# Mutating a minibinder against a Planctomycetia hydrolase-domain protein

The target was a 3-keto-disaccharide hydrolase domain-containing protein from Planctomycetia, possibly a single domain of it. Its binding site consisted mostly of loops rich in charged, polar and aromatic residues.

Target sequence: MRLAACCLVAAVLGWTPGADAPGSDAPAPAGWIDLMKPEAWKKVDPGWIVTDRVSLDPEKATKLKAEKAAGGTIWVNGDKGRIADLYTRASFGDCDVHVEFMVAKNSNSGVKLQGVYEIQFIDRTPPKEPTGDSMGGIYPRADTTPNYHHIDKGIAPKANAGRPAGEWNTLDLTWRAPRFGADGKKSANAAVVRAVLNGQVIHENQELRTPTGNNYPKAETPTGPLMLQADHGPVAFRAVRIRPTK

Starting minibinder, 93 residues: SLLDRFRKRTEDEQDDIINALIDFLNAHRPDDPELASLFHAYERGRDPVRALARQVEGMRDPRIRSKLAIALGDGESPAERRRALREIGEIRR

Predicted structure:
């Protein structure tokens, strides 16, 4: 039965599909989990192209060119670069994250820790005064009324480390989930303990007082899914790995 | 109006127009709040018409406005419209 096969695979890998598996007193051994597998995600939009090669479209640099390939390992977010986001079935607290990604010209994507704390992936001329809306920034808070707008500048990366459109970027994150006391009140903010983009430190010991974007009013939690943004512009991922560290 | 003409264009044409404006702002005004606003509009999917209207109404650069009028013109050939969009994207400081 399909349900039994899913349970057996999840049990072998040390977690259940669609369930949080926080440790009680003894954390699970640390190890990297490869997320470039359809079963890692709650829903995989059928528009994802799995390929062995991706580049900027030579006729239109605002698009990525990719063809489905048997045995491909690179995920491209469809013909138009606007398909449903990816949320992991598993939830994570403290973790290390490794992402290798490419954006088309003028594209926008991101990775969200716990589904609500975004590191921005964007192809834009770096401004003289970078913000959280810059490549590698911790995304600004935003309201949606009367229209979507930033209500602050977020947290700028310490360095302009992004590669040009059509080139691969490597992001390594060490994440600390927010802490809660016995009374249920937050006792410590979430933090990007360290973020390294293309070999350059872009954040170090950076606390986040709230979720990012229009998620900033949401109640914070000890764990949540990893999210890859796929509905805001063309992006490709060739490696996404997570290692629980709590 | 330019907005009414923009609404009549296909999604791909709308994307091309928005990207031409982004290219101009990136080349000339990378710190300009209009650039950020245009990215936000581009990100919000089904409301590009409202977002574009705000950017067009606020934009004062005559190089952009004249070429945008051509790119959105009902009487212009597809080739003329495509050329106007390329020219927006190629404007230099």
């Amino acid at each position: 039965m399909r349900l039994a096969a899913c349970c057996l695979v999840a049990a072998v890998l040390g977690w259940t599909p669609g369930a949080d598996a926080p440790g009680s007193d003894a954390p699970a051994p640390a190890g990297w989990i490869d997320l470039m597998k359809p079963e890692a995600w709650k829903k995989v939009d059928p528009g994802w192209i799995v390929t062995d090669r991706v580049s900027l479209d030579p006729e239109k640099a605002t698009k990525l060119k990719a063809e489905k390939a048997a045995g491909g390992t690179i995920w491209v977010n469809g013909d138009k670069g606007r398909i449903a986001d990816l949320y992991t079935r598993a939830s994570f607290g403290d973790c290390d994250v490794h992402v290798e990604f490419m954006v088309a010209k003028n594209s926008n994507s991101g990775v969200k820790l716990q589904g609500v704390y975004e590191i921005q992936f964007i192809d834009r001329t770096p401004p003289k005064e970078p913000t959280g809306d810059s490549m590698g920034g911790i995304y600004p808070r935003a309201d949606t009324t009367p229209n979507y707008h930033h209500i602050d500048k977020g947290i700028a990366p310490k360095a302009n480390a992004g590669r040009p459109a059509g080139e691969w970027n490597t992001l390594d994150l060490t994440w600390r989930a927010p802490r809660f006391g016995a009374d249920g009140k937050k006792s410590a903010n979430a933090a990007v303990v360290r973020a390294v983009l293309n070999g350059q430190v872009i954040h170090e010991n950076q606390e986040l007082r709230t979720p990012t974007g229009n998620n900033y009013p949401k109640a914070e939690t000890p764990t949540g899914p990893l999210m890859l943004q796929a509905d805001h512009g063309p992006v490709a991922f060739r490696a996404v790995r997570i290692r629980p560290t709590k | 109006s330019l907005l009414d003409r923009f609404r009549k264009r296909t999604e791909d044409e709308q994307d091309d127009i928005i990207n031409a404006l982004i290219d101009f702002l990136n080349a000339h005004r990378p710190d300009d709040p209009e650039l950020a606003s245009l990215f936000h509009a581009y990100e919000r999917g089904r409301d590009p018409v409202r977002a574009l209207a705000r950017q067009v109404e606020g934009m004062r650069d005559p190089r952009i406005r004249s070429k945008l009028a051509i790119a959105l013109g009902d009487g212009e050939s597809p080739a003329e419209r495509r050329r106007a969009l390329r020219e927006i994207g190629e404007i230099r400081r």

At the start, binder helix 2 set Asp12, Asp16 and Asp23 against target lysines, while its Asn19, Asp23 and Asn26 hydrogen-bonded to target Asn106. Helix 3 reached target Asn108, Tyr148 and His232.

All structures and outcomes here were computed, and none came from an assay. Each trial mutated the template, meaning the best binder so far. Residues belong to the binder unless marked as the target's.

## Trial 1: aspartate 12 to methionine, arginine 44 to alanine, arginine 50 to lysine

With these mutations in place, predicted binding was far weaker than for the template. No reliable binding mode emerged. Asp12 had formed salt bridges with target Lys63 and Lys80, and Arg44 had rested against target Tyr148, whereas Arg50 in helix 4 had no lasting contact. Either of the first two mutations could have been costly.

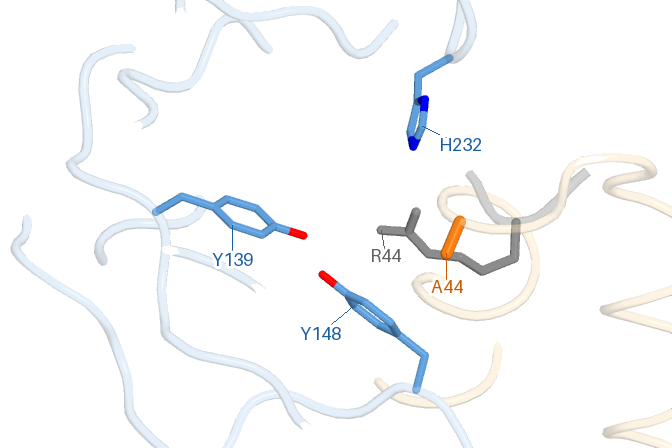
Arginine 44 to alanine near target Tyr139, Tyr148 and His232, with the old side chain gray, the new one orange and target residues blue. The close-ups each come from a single predicted structure, whose polar contacts are dashed; only those that persist from model to model count as bonds in the text.

## Trial 2: aspartate 31 to proline, phenylalanine 39 to alanine, glutamate 43 to leucine

My read on this prediction was a probable loss in affinity. The binder could not be placed with confidence. Loop residue Asp31 had touched target Pro127 and Lys128, and Phe39 had lain against target Asn106, Ile122 and Arg124. Glu43 had hydrogen-bonded to target Asn108 and Tyr139, which a leucine side chain cannot do. These losses could not be separated.

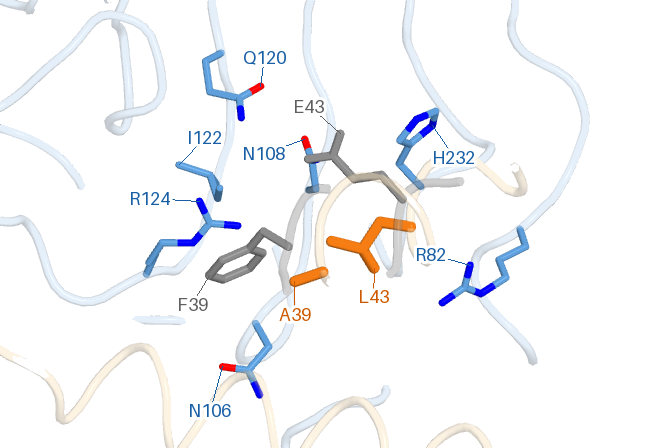
Glutamate 43 to leucine and phenylalanine 39 to alanine, with target Asn106, Asn108, Arg124 and His232.

## Trial 3: proline 30 to leucine, glutamate 43 to aspartate, arginine 44 to valine

The binder bearing these mutations performed like the template in the model. In a shifted pose, the shorter Asp43 traded the hydrogen bonds to target Asn108 and Tyr139 for a salt bridge with target Arg124. Val44 still met target Tyr148, while Leu30 lost proline's contact with target Thr125. Gains and losses apparently balanced, and the template stayed.

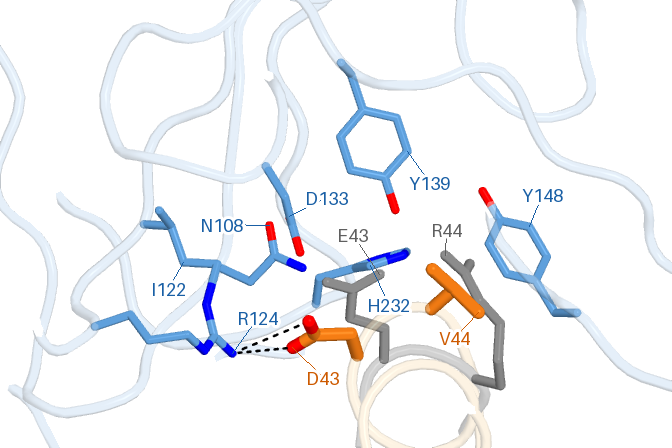
Glutamate 43 to aspartate and arginine 44 to valine, with target Asn108, Arg124, Tyr148 and His232.

## Trial 4: asparagine 19 to serine, aspartate 23 to asparagine, proline 30 to phenylalanine

The computed effect on binding was strongly unfavorable. No dependable complex was found. Asn23 lacked the charge that had paired with target Lys105, and Ser19 may have been too short to reach target Thr62 and Asn106. A cost from the bulky Phe30 in the loop was also possible.

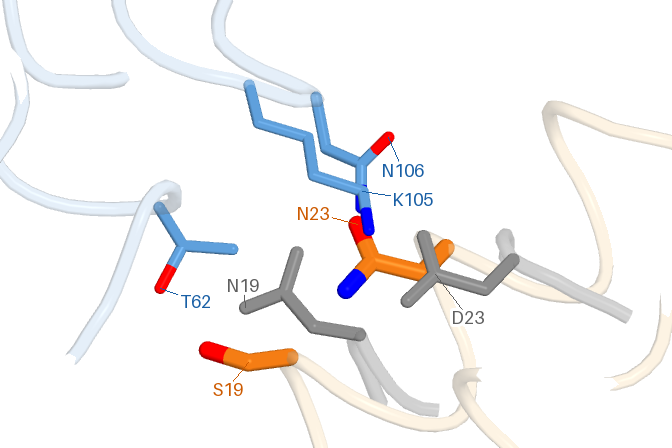
Aspartate 23 to asparagine and asparagine 19 to serine, overlaid on the earlier pose beside target Thr62, Lys105 and Asn106.

## Trial 5: proline 30 to isoleucine

With this mutation, the binder was predicted to hold the target about as firmly. Ile30 lost the contact with target Thr125, suggesting that it had mattered little. The pose moved, bringing Arg29 into a salt bridge with target Asp133 but also near the like charge of target Arg124. The mutation was not kept.

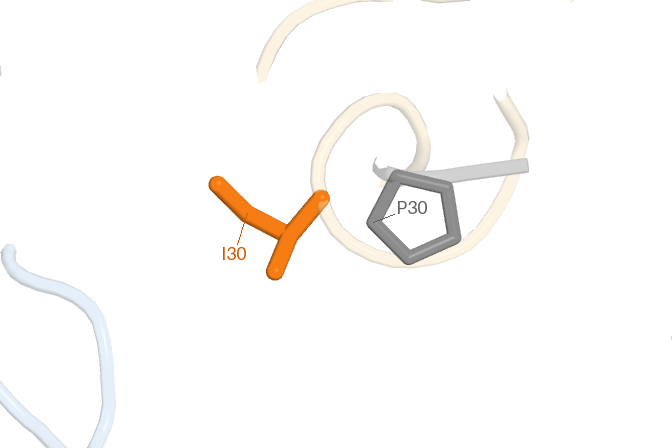
Proline 30 to isoleucine, with the old binder overlaid on the new pose and no target residue near enough to draw.

## Trial 6: asparagine 19 to histidine

The model returned essentially unaltered binding. His19 preserved the contact with target Thr62 and the hydrogen bond to target Asn106, against which it now also packed. Its polar ring seemed an even substitute for the amide, and the template was unchanged.

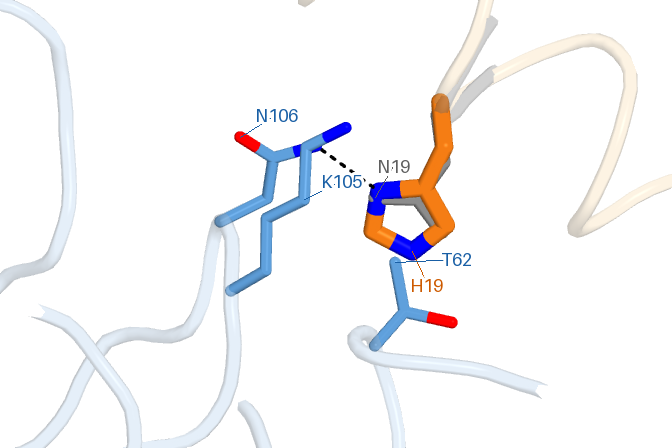
Asparagine 19 to histidine, with target Thr62, Lys105 and Asn106.

## Trial 7: aspartate 31 to methionine, glutamate 43 to histidine, arginine 54 to asparagine

With these three in place, predicted binding was about the same, so the template stayed. His43 remained against target Asn108 and His232, while Met31 and Asn54 made no persistent contact. As the pose shifted, Asp12 switched from target Lys63 to target Lys60 and Asp15 took over the vacated lysine, perhaps offsetting the lost Asp31 contacts.

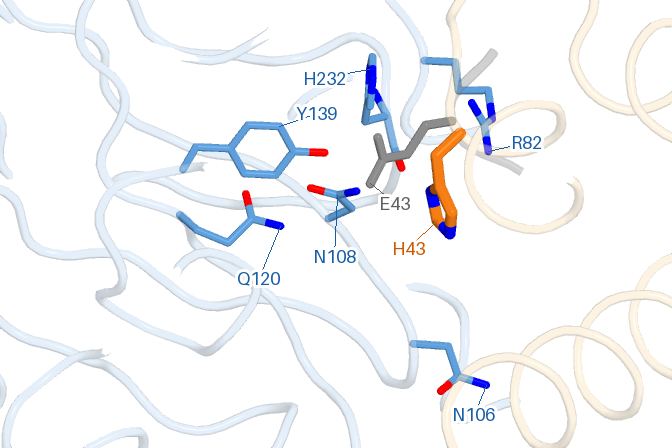
Glutamate 43 to histidine, with target Arg82, Asn108, Tyr139 and His232.

## Trial 8: aspartate 16 to glutamine, asparagine 26 to tyrosine, glutamate 43 to valine

I read this prediction as a probable large loss in affinity. The binder found no convincing placement. Gln16 removed the charge facing target Lys60, Tyr26 replaced an amide bonded to target Asn106, and Val43 put a nonpolar group into polar surroundings. Any of them might have contributed.

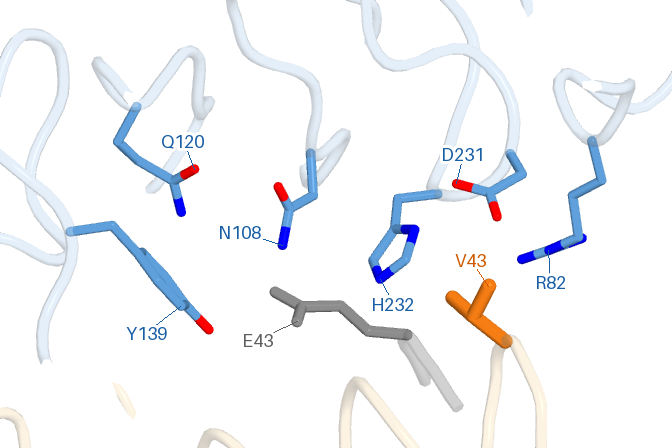
Glutamate 43 to valine, with target Arg82, Asn108, Tyr139 and His232.

## Trial 9: asparagine 19 to glycine, aspartate 23 to glutamine, arginine 50 to glycine

The binder carrying this set fell far short of the template in the model. Its position on the target was uncertain. As in trial 4, two partners of target Asn106 changed and the charge facing target Lys105 disappeared. The flexible glycines may also have destabilized helices 2 and 4.

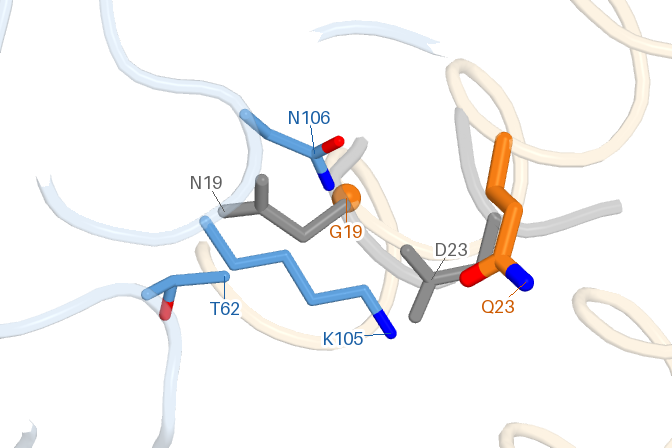
Aspartate 23 to glutamine and asparagine 19 to glycine, with target Thr62, Lys105 and Asn106.

## Trial 10: asparagine 19 to tyrosine

The predicted effect of this mutation was unfavorable. No well-defined pose remained. Since asparagine and histidine had both fitted beside target Thr62 and Asn106, tyrosine was probably too long to make the same hydrogen bond there.

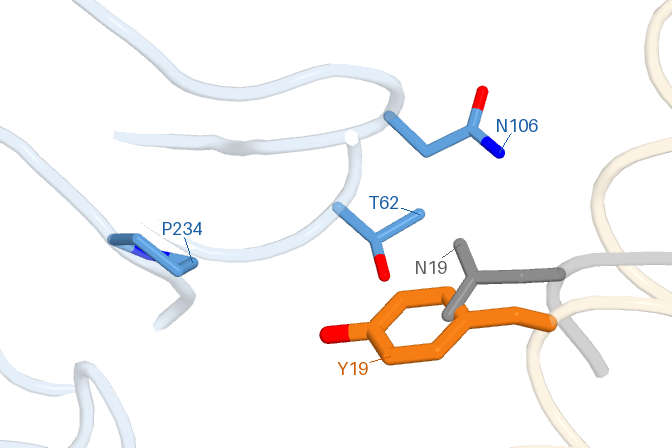
Asparagine 19 to tyrosine, with target Thr62, Asn106 and Pro234.

## Trial 11: alanine 69 to lysine

With this mutation, the modelled binder held the target far more firmly and became the template. Neither side chain at this helix 5 position made steady contact with the target. The pose shifted, pairing Asp12 with target Lys60 and Asp15 with target Lys63. Those pairs had also appeared in trial 7 without a net benefit, so the contacts did not explain the gain.

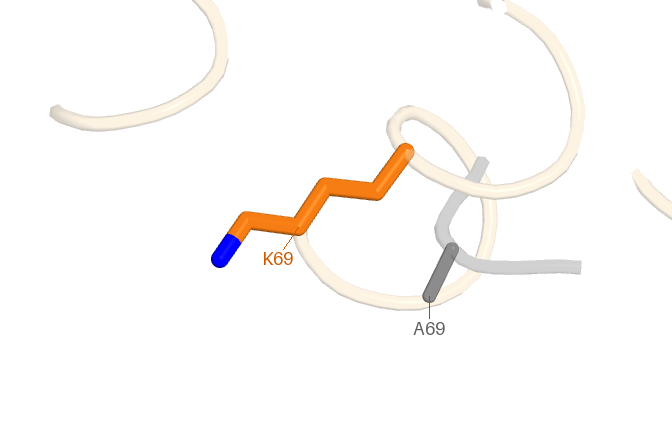
Alanine 69 to lysine, with the old binder overlaid on the new pose and no target residue within drawing range.

## Trial 12: alanine 27 to glutamate, glutamate 43 to asparagine, arginine 44 to lysine

The model indicated impaired binding relative to the Lys69 template. Asn43 stayed against target His232 but lost the hydrogen bond to target Asn108, and Lys44 left target Tyr148 for a salt bridge with target Asp231. Glu27 in helix 2 found no stable partner. The altered pose also broke the Asp12 and Asp15 salt bridges gained in trial 11, possibly outweighing new ones to target Arg82.

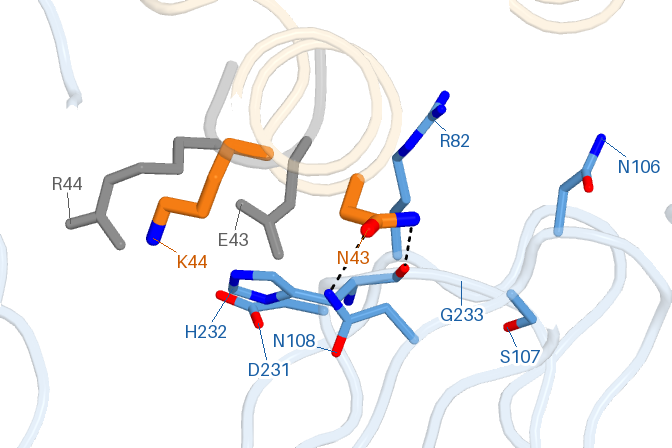
Glutamate 43 to asparagine and arginine 44 to lysine, with target Arg82, Asn108, Asp231 and His232.

## Trial 13: arginine 29 to tyrosine

With this mutation in place, predicted binding was weaker than for the template. Arg29 had reached from its loop to target Asp133, whereas Tyr29 made no lasting contact in the shifted pose. That salt bridge seemed worth more than any repulsion from nearby target Arg124.

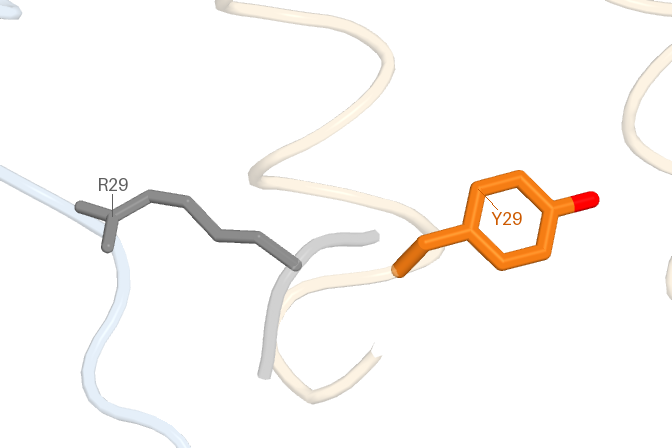
Arginine 29 to tyrosine, with the old binder overlaid on the new pose and no target residue close enough to show.

## Trial 14: proline 30 to aspartate, glutamate 43 to asparagine, arginine 44 to lysine

My read on the prediction was a probable gain in affinity, and all three mutations entered the template. Where Pro30 had only grazed target Arg124, Asp30 formed a salt bridge with it, despite lying near target Asp133. Asn43 kept the hydrogen bond to target Asn108, and Lys44 lay against target Tyr148 and His232. The contrast with trial 12 could have reflected the presence of Asp30, the absence of Glu27, or both.

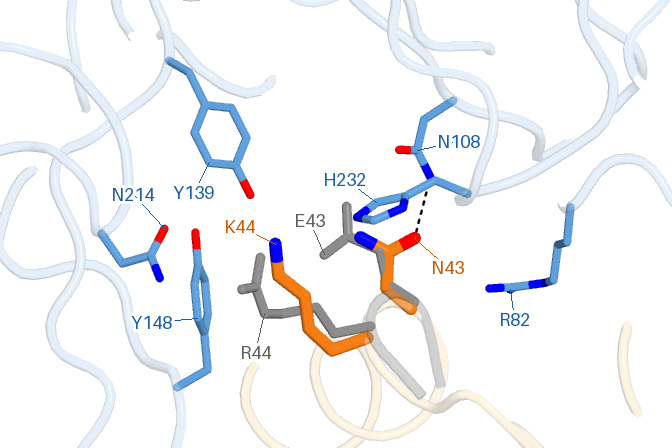
Glutamate 43 to asparagine and arginine 44 to lysine, with target Arg82, Asn108, Tyr148 and His232.

## Trial 15: asparagine 19 to histidine, serine 37 to asparagine, proline 48 to tryptophan

The binder bearing these mutations outperformed the template in the model and replaced it. His19 retained the contacts with target Thr62 and Asn106. Asn37 only brushed the target loop around Tyr148, and Trp48 touched target Arg82 less than proline had. Elsewhere, Asp15 exchanged its salt bridge to target Lys63 for a hydrogen bond to target Thr62. His19 alone had been neutral earlier, and no single contact accounted for the gain.

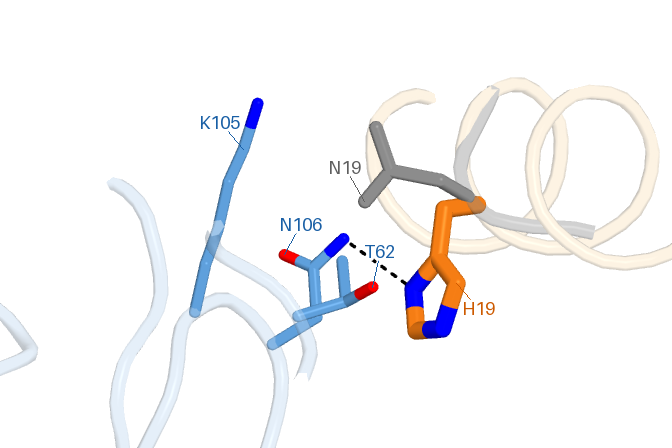
Asparagine 19 to histidine, beside target Thr62, Lys105 and Asn106.

## Trial 16: arginine 29 to tyrosine, glycine 45 to leucine, leucine 68 to alanine

The computed effect was strongly unfavorable. No trustworthy pose was obtained. Tyr29 again removed the charge paired with target Asp133. Leu45 may also have strained the loop near target Arg82, and Ala68 may have loosened the binder's own packing around helix 5.

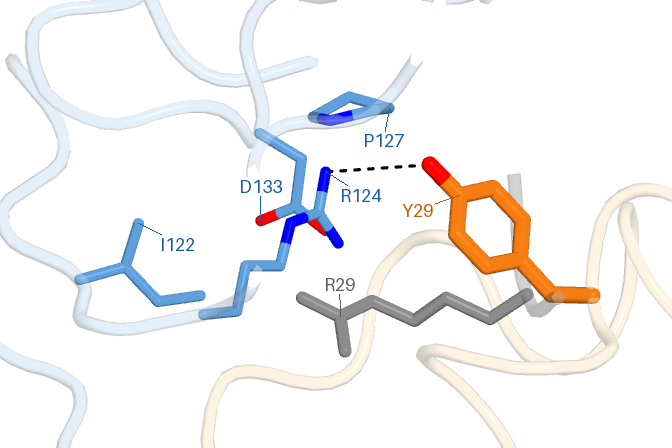
Arginine 29 to tyrosine, with target Ile122, Arg124, Pro127 and Asp133.

## Trial 17: lysine 8 to glycine, alanine 27 to glutamate, arginine 29 to tyrosine

With these mutations, the binder was predicted to hold the target far less firmly. In a shifted pose, Tyr29 leaned on and hydrogen-bonded to target Arg124, but the salt bridge to target Asp133 was gone and Asn26 lost its hold on target Arg124. Gly8 and Glu27 had no stable target contacts, so any cost from them was presumably indirect.

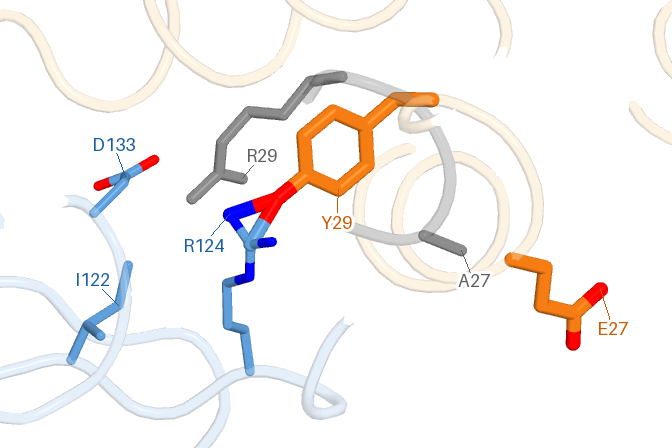
Arginine 29 to tyrosine and alanine 27 to glutamate, with target Ile122, Arg124 and Asp133.

## The final design

The best design came from trial 15 and was predicted to bind far better than the start, with a confidently modelled interface. It carried His19, Asp30, Asn37, Asn43, Lys44, Trp48 and Lys69.

Final sequence: SLLDRFRKRTEDEQDDIIHALIDFLNAHRDDDPELANLFHAYNKGRDWVRALARQVEGMRDPRIRSKLKIALGDGESPAERRRALREIGEIRR

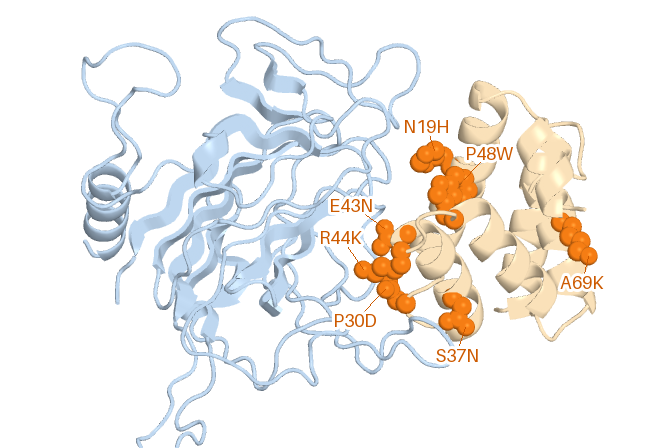
The final complex, with the target pale blue, the binder pale orange and the side chains that differ from the start as orange spheres.

## What this target wants from a binder

The predictions favored an acidic face on helix 2, with Asp15 and Asp16 paired to target Lys60 and Asp23 to target Lys105. Position 19 suited a modestly sized hydrogen-bonding residue, asparagine or histidine, beside target Asn106. In the following loop, they favored complementary charges: Arg29 for target Asp133 and, less certainly, Asp30 for target Arg124.

On helix 3, they favored a polar residue at 43 near target Asn108 and His232, with His40 and the side chain at 44 covering target Tyr148. Away from the interface, Lys69 gave a large but unexplained predicted gain.

The clearest things to avoid were tyrosines at 19 and 29, each unfavorable alone. Nonpolar residues at 43, glutamate at 27 and removal of helix 2's acidic charges also accompanied weaker predicted binding, though only in combination with other mutations.